# A nanobody and a NUDIX hydrolase

Target, a NUDIX hydrolase: MKYRRKGVSIIDTKKGILVCAIGDTYILPGGGARPWESRKRAAIRELFEETGLNTKKIKYLFKDVGIKWHDYKGRLVRNYSKVFLVDAVGIPRPSHEIRKIGYFNKKSKIKIGEGSKKIIEKYWNEFK

Starting nanobody, numbered sequentially along its chain: QVQLVESGGALVQPGGSLRLSCAASGFIVYYFDMRWYRQAPGKEREWVAGMLEKSTDTSYEDSVKGRFTISRDDARNTVYLQMNSLKPEDTAVYYCNVFMGTDYWGQGTQVTVSS

Structure prediction before any mutation:
């Protein structure tokens, strides 16, 4: 089992939690940390790359252990994520792999990935 | 919608070559790890080859190293598996795969290596 270090951003807006569409499914912005990179730095970098948003303020909230999946080498992997509450500046725009920006709230009908849903629900129940 | 469509499977003689194609829609393949799997009769699906997102880094299961090559054509949004020096043990249904919070699979394409 390989552990992948991941940084994840929660941006809590009046419209809901900012999420990004990759194909059919919305997920929280974030991605894997490089070997020399903290998960906080990865969260900041991935947010900018995926949405164009800059980070004004960032606060660590909690760790999350993701589902098992397989990487490009066929190895069994889990994401060991740090989840951050982010005050962001700018107007989000989809970039590169992101096809659409969305907002997830309890009334939303969008398809959200199980991992992101778990993280958002923990945020709502324990930190919001 | 995310869709993967494999093609190019055929019956070939040992020592022959095939190129499989995986046409993708609903996402841009460059930004995702792309993988090939295969499933022989009576066996579990097994990983064969993968290509790392945003790069040319590739990796292969030991029994296919030096014979199989994964590649990506970004203009066509298509992933390929070039299979050379084919052996009877390569007989399987070959699947293209991407993980985007969940696994997406194509329908598969049958490769049969027989005298």
């Amino acid at each position: 089992m390989k552990y992948r270090r991941k940084g994840v951003s929660i941006i809590d807006t009046k419209k809901g939690i900012l999420v990004c569409a990759i194909g059919d499914t919305y997920i929280l912005p974030g991605g894997g940390a490089r070997p020399w990179e903290s998960r906080k730095r990865a969260a900041i970098r991935e947010l900018f790359e995926e949405t164009g948003l800059n980070t004004k303020k960032i606060k660590y909230l909690f760790k999350d252990v993701g589902i098992k999946w397989h990487d490009y080498k066929g190895r069994l992997v889990r994401n060991y994520s740090k989840v951050f509450l982010v005050d962001a500046v700018g107007i989000p725009r989809p970039s590169h792999e992101i096809r659409k920006i969305g907002y997830f709230n309890k009334k939303s009908k969008i398809k959200i990935g199980e991992g992101s849903k778990k993280i958002i629900e923990k945020y709502w129940n324990e930190f919001k | 919608q995310v869709q993967l469509v494999e093609s190019g499977g055929a019956l070939v003689q040992p020592g022959g070559s095939l190129r499989l194609s995986c046409a993708a829609s609903g996402f841009i393949v460059y930004y995702f790890d792309m993988r090939w799997y295969r499933q022989a009769p009576g066996k579990e699906r097994e990983w064969v080859a993968g290509m790392l997102e945003k790069s040319t880094d590739t990796s292969y299961e030991d029994s296919v190293k030096g014979r199989f090559t994964i590649s990506r054509d970004d203009a066509r949004n298509t992933v390929y598996l070039q299979m050379n020096s084919l052996k009877p043990e390569d007989t399987a249904v070959y699947y293209c795969n991407v993980f985007m919070g969940t696994d997406y699979w194509g329908q598969g394409t049958q490769v049969t290596v027989s005298s």

All structures and binding outcomes below were predicted from models of the complex, and none was measured.

## Y31F

The binder's Y31, in CDR1, rested against target H96 and E97. Here Y31F lowered predicted binding, and the starting design remained the incumbent. Phenylalanine still reached H96 but lost E97. Since the two side chains differ only by a hydroxyl, tyrosine's polar tip probably suited this partly charged patch.

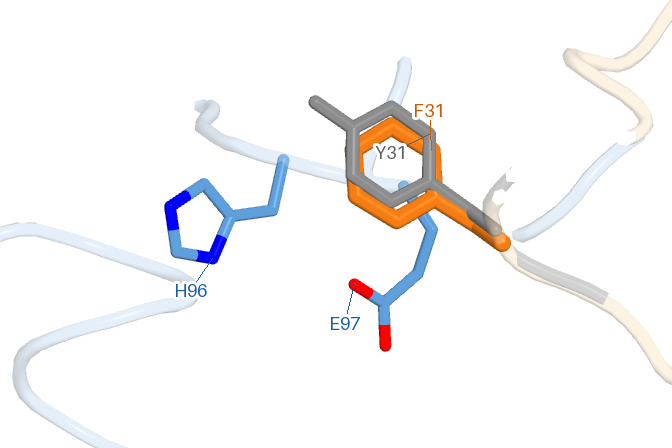
Y31F beside target H96 and E97, with the old side chain in gray, the new one in orange and target residues in blue. Throughout, dashed lines are the polar contacts of just the one model drawn; the text counts only contacts that most of the models share.

## I28P

I28, also in CDR1, only grazed target H96. Replacing it with proline weakened the modeled affinity, and the mutation was dropped.

P28 settled against target I22 and I98, but other contacts shifted too. Binder Y31 left H96 and E97 for those same isoleucines, binder V2 lost target G23, and binder K54 came near the like-charged target R99. In this background, the rearrangement apparently cost more than the new hydrophobic contacts returned.

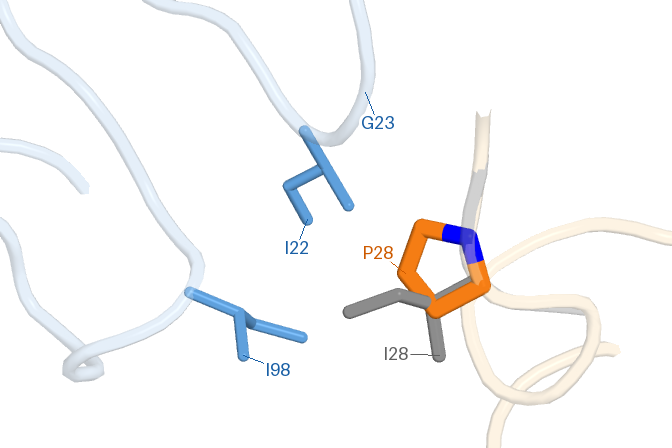
I28P with target I22, G23 and I98, the old binder superimposed on the new pose.

## L52K

In CDR2, L52 lay against the target's Y72. With L52K, the predicted interaction was essentially undisturbed, and the incumbent stayed. Lysine kept the contact, presumably because its methylene chain can lie along an aromatic ring much as leucine does.

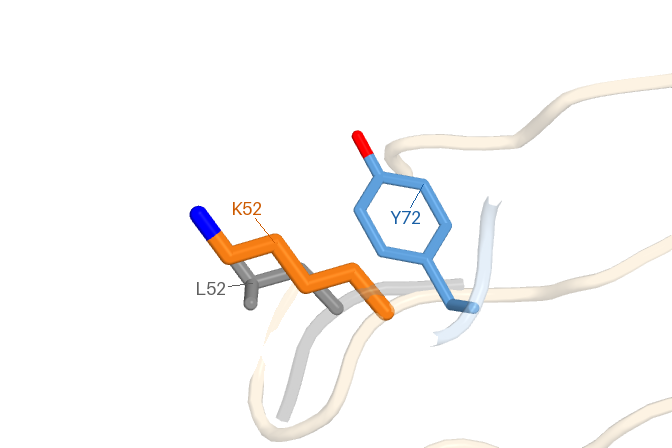
L52K next to target Y72.

## Y31T

Y31T put a short, branched alcohol in place of the ring that spanned target H96 and E97. This mutation tended to worsen computed binding and was not kept. Threonine touched E97 but not H96, and a new salt bridge from binder K54 to E97 did not make up the difference. Taken with Y31F, this suggested that the site favored both tyrosine's reach and its hydroxyl.

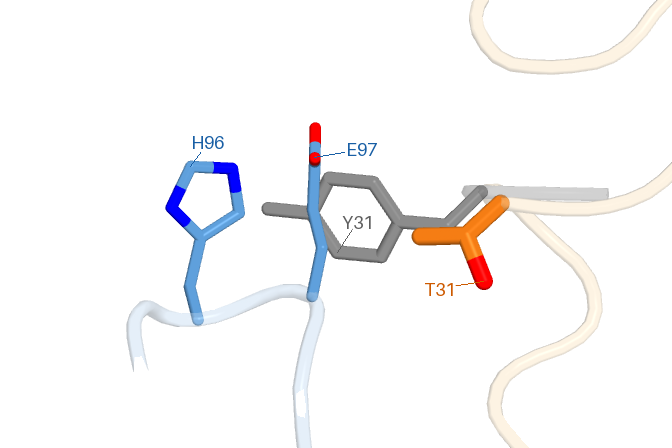
Y31T near target H96 and E97.

## Y31W+D33S+L52Y

This variant enlarged Y31, the partner of target H96 and E97, and changed D33 and L52, which both bordered target Y72. Against the incumbent, it was predicted to be far weaker and was discarded. The model could not place the binder reliably, so neither contacts nor individual blame could be assigned.

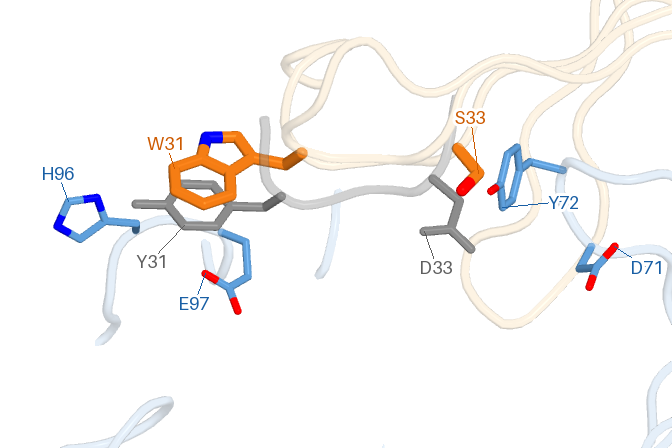
Y31W and D33S with target D71, Y72, H96 and E97.

## M100L

M100, in CDR3, leaned on target I22. Here M100L kept predicted binding about level, leaving the incumbent in place. Leucine met the same isoleucine, as might be expected when one medium-sized hydrophobic side chain replaces another.

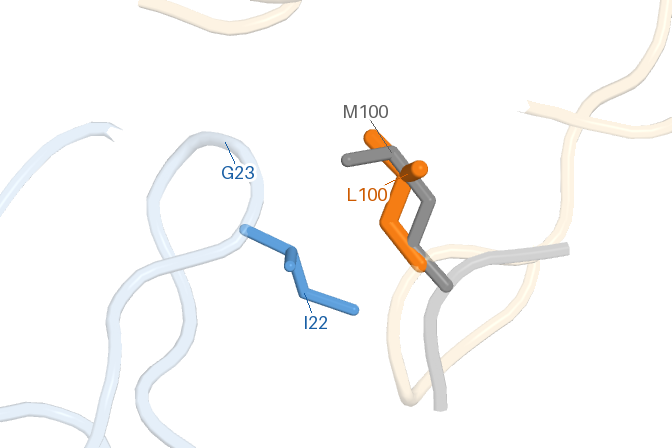
M100L beside target I22 and G23.

## D57E

D57 in CDR2 had only marginal contact with target Y72. Lengthening it to glutamate left the modeled affinity much as it was, and the mutation was not adopted. E57 did lie against Y72 and hydrogen-bond to it. The cost of ordering and desolvating a flexible, charged side chain may have offset that gain.

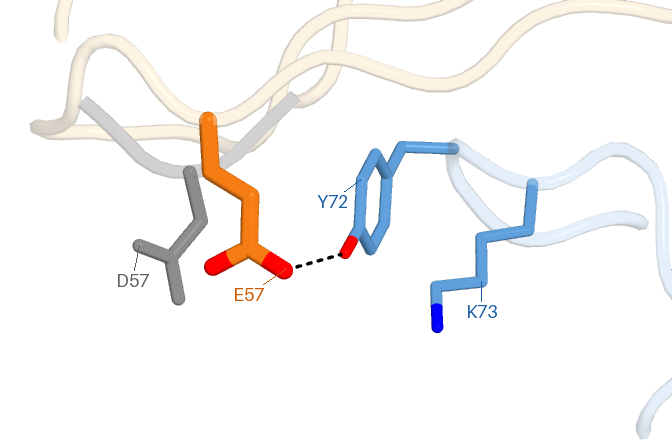
D57E with target Y72 and K73.

## G50L

G50, another CDR2 residue, just brushed target Y72. With leucine in its place, the predicted interaction was severely undermined, and the incumbent stood. No trustworthy bound arrangement emerged. A plausible inference is that glycine left room for Y72 or the surrounding binder residues, and that leucine crowded it.

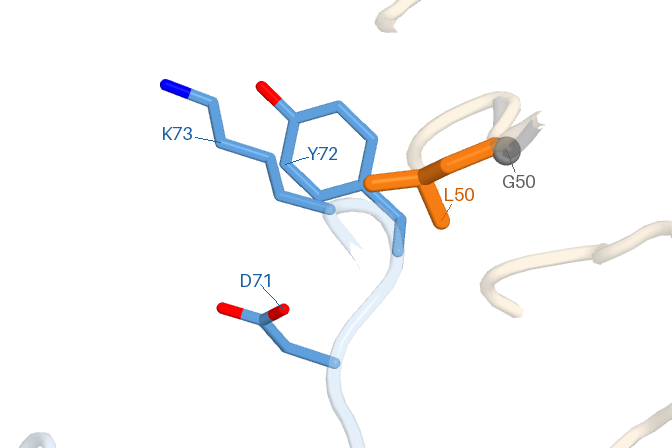
G50L with target D71, Y72 and K73, the variant superimposed on the earlier design's pose.

## G26W+L52K+M100L

G26 in CDR1 lay at the fringe of target G23 and R99, while L52 met target Y72 and M100 met target I22. Changing all three tended to improve computed binding, and this variant became the incumbent.

W26 lay against R99, where a broad indole ring could complement arginine's long, flat-ended side chain. K52 retained Y72, and L100 retained I22 while adding a backbone hydrogen bond with target T25. Because L52K and M100L had each been neutral alone, tryptophan was the likeliest contributor, but it was never tried separately and the gain belonged to the combination.

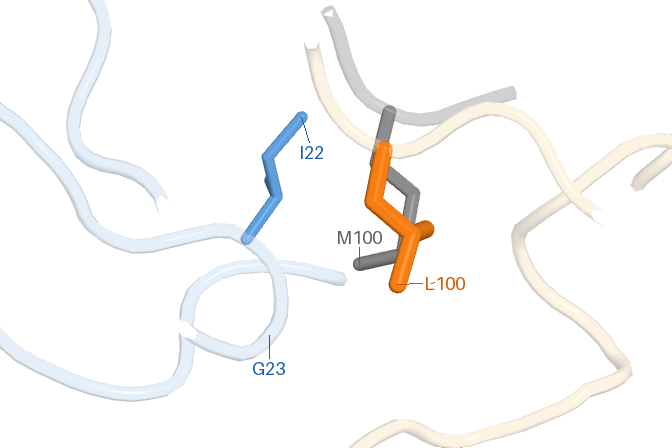
M100L, one mutation of this variant, beside target I22 and G23.

## G101A

G101 in CDR3 skimmed target I22 and T25. Compared with the incumbent, G101A was stronger in the prediction and was carried forward. The added methyl group nestled against T25. It probably filled a small gap, and alanine may also have made the loop less flexible.

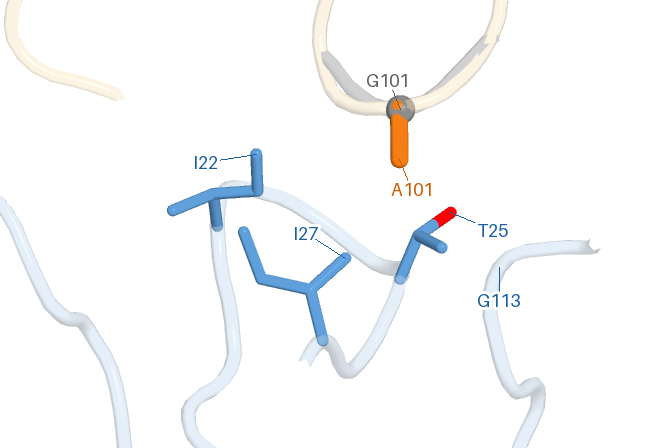
G101A among target I22, T25, I27 and G113.

## Y31W+F99Y+L100V

In the incumbent, Y31 contacted target H96 and E97, F99 in CDR3 contacted target W69, and L100 contacted target I22. Here the three mutations together sharply lowered predicted binding, and none was retained.

Y99 kept W69 and also reached target I67. W31, however, gave up H96 and E97 for faint contacts with target I22, S95 and R99. The shorter V100 scarcely reached I22, and binder V2 lost target G23. These losses could explain the outcome, although their shares could not be separated.

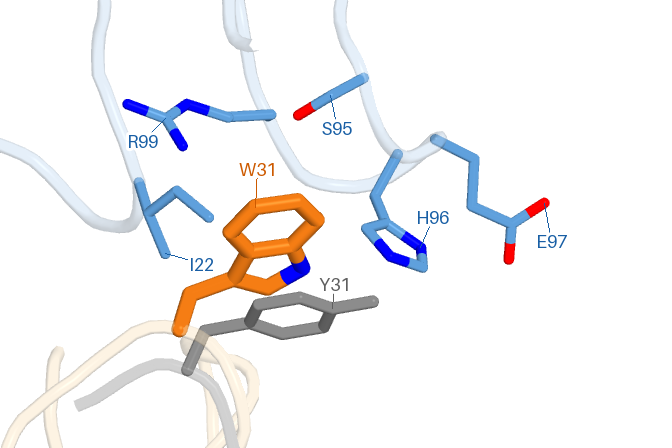
Y31W with target I22, S95, H96, E97 and R99.

## L100F

L100F placed an aromatic ring where leucine had met target I22. It weakened the modeled affinity, so leucine stayed. F100 touched more of the target, spreading over A21, I22, I27 and I98, and the contacts alone therefore did not explain the loss. The rigid ring may have fitted with strain where methionine and leucine could adapt.

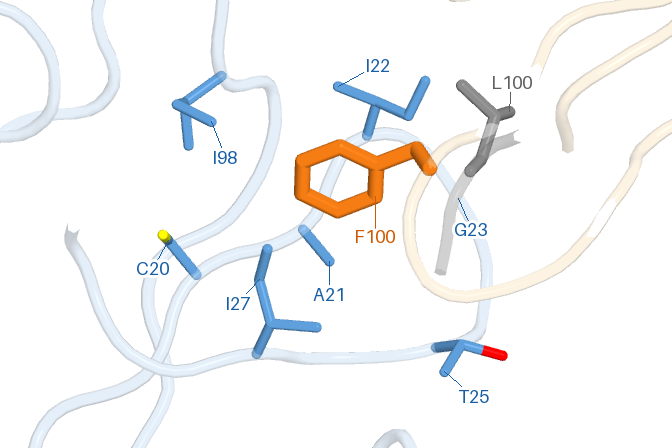
L100F amid target C20, A21, I22, G23, T25, I27 and I98.

## I28P in the current incumbent

I28 now rested against target H96, in a binder carrying G26W+L52K+M100L+G101A. With I28P added, the predicted interaction was reinforced, and this variant became the incumbent.

P28 made only glancing contact with target H96 and E97, so direct packing did not account for the gain. This time Y31 kept its usual partners. Proline restricts the backbone, and it may have steadied a favorable CDR1 shape here while promoting a different one in the starting design. The same mutation thus had opposite effects in two backgrounds.

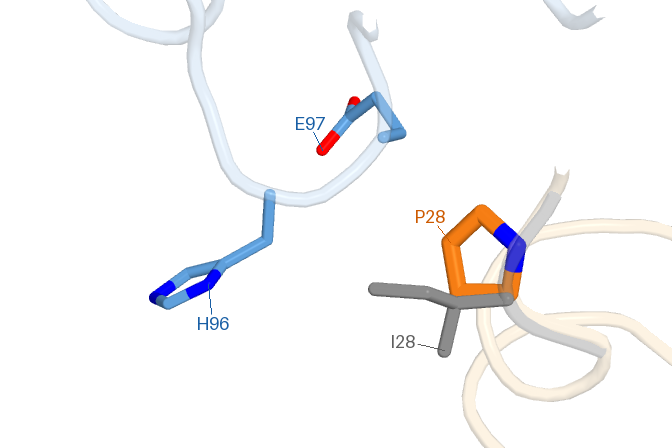
I28P near target H96 and E97.

## F27L+G50R+T58A

All three original residues touched the target only lightly: F27 in CDR1 at G23, and G50 and T58 in CDR2 at Y72. Their joint replacement worsened computed binding greatly, and the incumbent was kept. The model found no dependable placement for the binder. Crowding at position 50 would echo G50L, but the other two mutations could also have contributed.

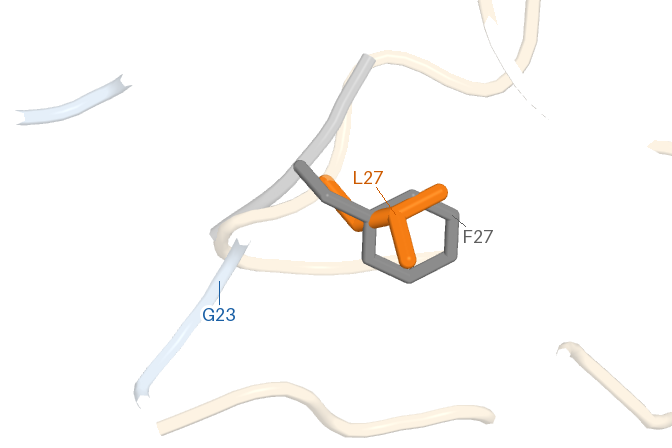
F27L near target G23, the variant superimposed on the earlier design's pose.

## K52R+S59G+F99I

K52 lay against target Y72, S59 in CDR2 against Y72 and K73, and F99 against target W69. Set beside the incumbent, the triple variant was predicted to be much weaker and was rejected. R52 preserved its contact, but G59 hardly reached Y72 and K73, and I99 merely grazed target W69 and H70. Thinner packing at those two sites was a reasonable explanation, though no mutation was isolated.

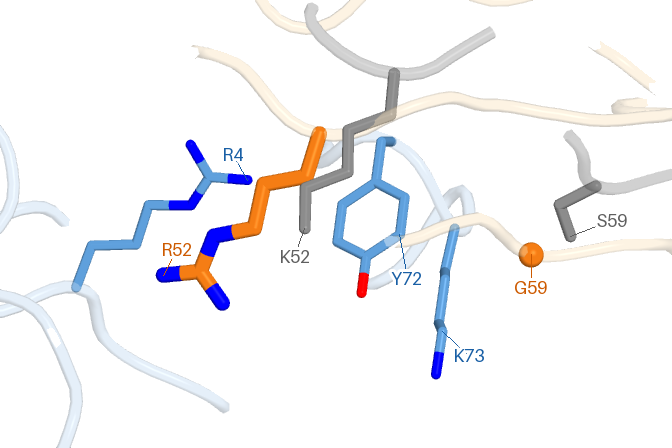
S59G and K52R with target R4, Y72 and K73.

## The final design

The best design carried G26W+I28P+L52K+M100L+G101A. It was predicted to bind far better than the starting nanobody, with a confidently modeled interface.

Final sequence: QVQLVESGGALVQPGGSLRLSCAASWFPVYYFDMRWYRQAPGKEREWVAGMKEKSTDTSYEDSVKGRFTISRDDARNTVYLQMNSLKPEDTAVYYCNVFLATDYWGQGTQVTVSS

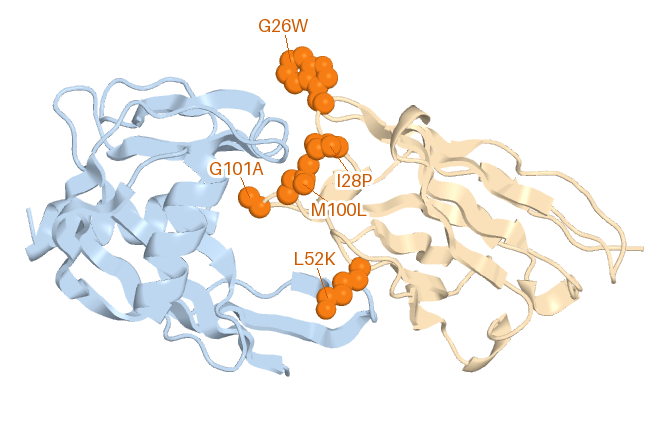
The whole final complex, with the target in pale blue, the binder in pale orange and side chains that differ from the start as orange spheres.

## What the predictions favored

The predictions favored a close-fitting cradle for target Y72, formed by binder D33, R35, W47, K52, D57 and S59. D33 and W47 hydrogen-bonded to the backbone of Y72, and R35 to that of target H70. Position 52 accepted leucine or lysine, while both variants that replaced G50 with a large side chain lost a reliable pose.

Around target I22 and T25, the models favored binder F32, a medium aliphatic side chain at 100, alanine at 101 and a hydrogen bond from Y104 to T25. Elsewhere on the binder, the preferred choices were tyrosine at 31 for target H96 and E97, an aromatic ring at 99 for target W69, and V2 against target G23 and D24. Tryptophan at 26 covered target D24 and R99 in the final design, and proline at 28 helped only after the other retained mutations were present.

The models argued against adding bulk at 50, replacing Y31 or putting phenylalanine at 100, and more tentatively against trimming 59, 99 or 100. Additional contacts did not by themselves raise predicted affinity, and the favored changes left the main existing interactions intact.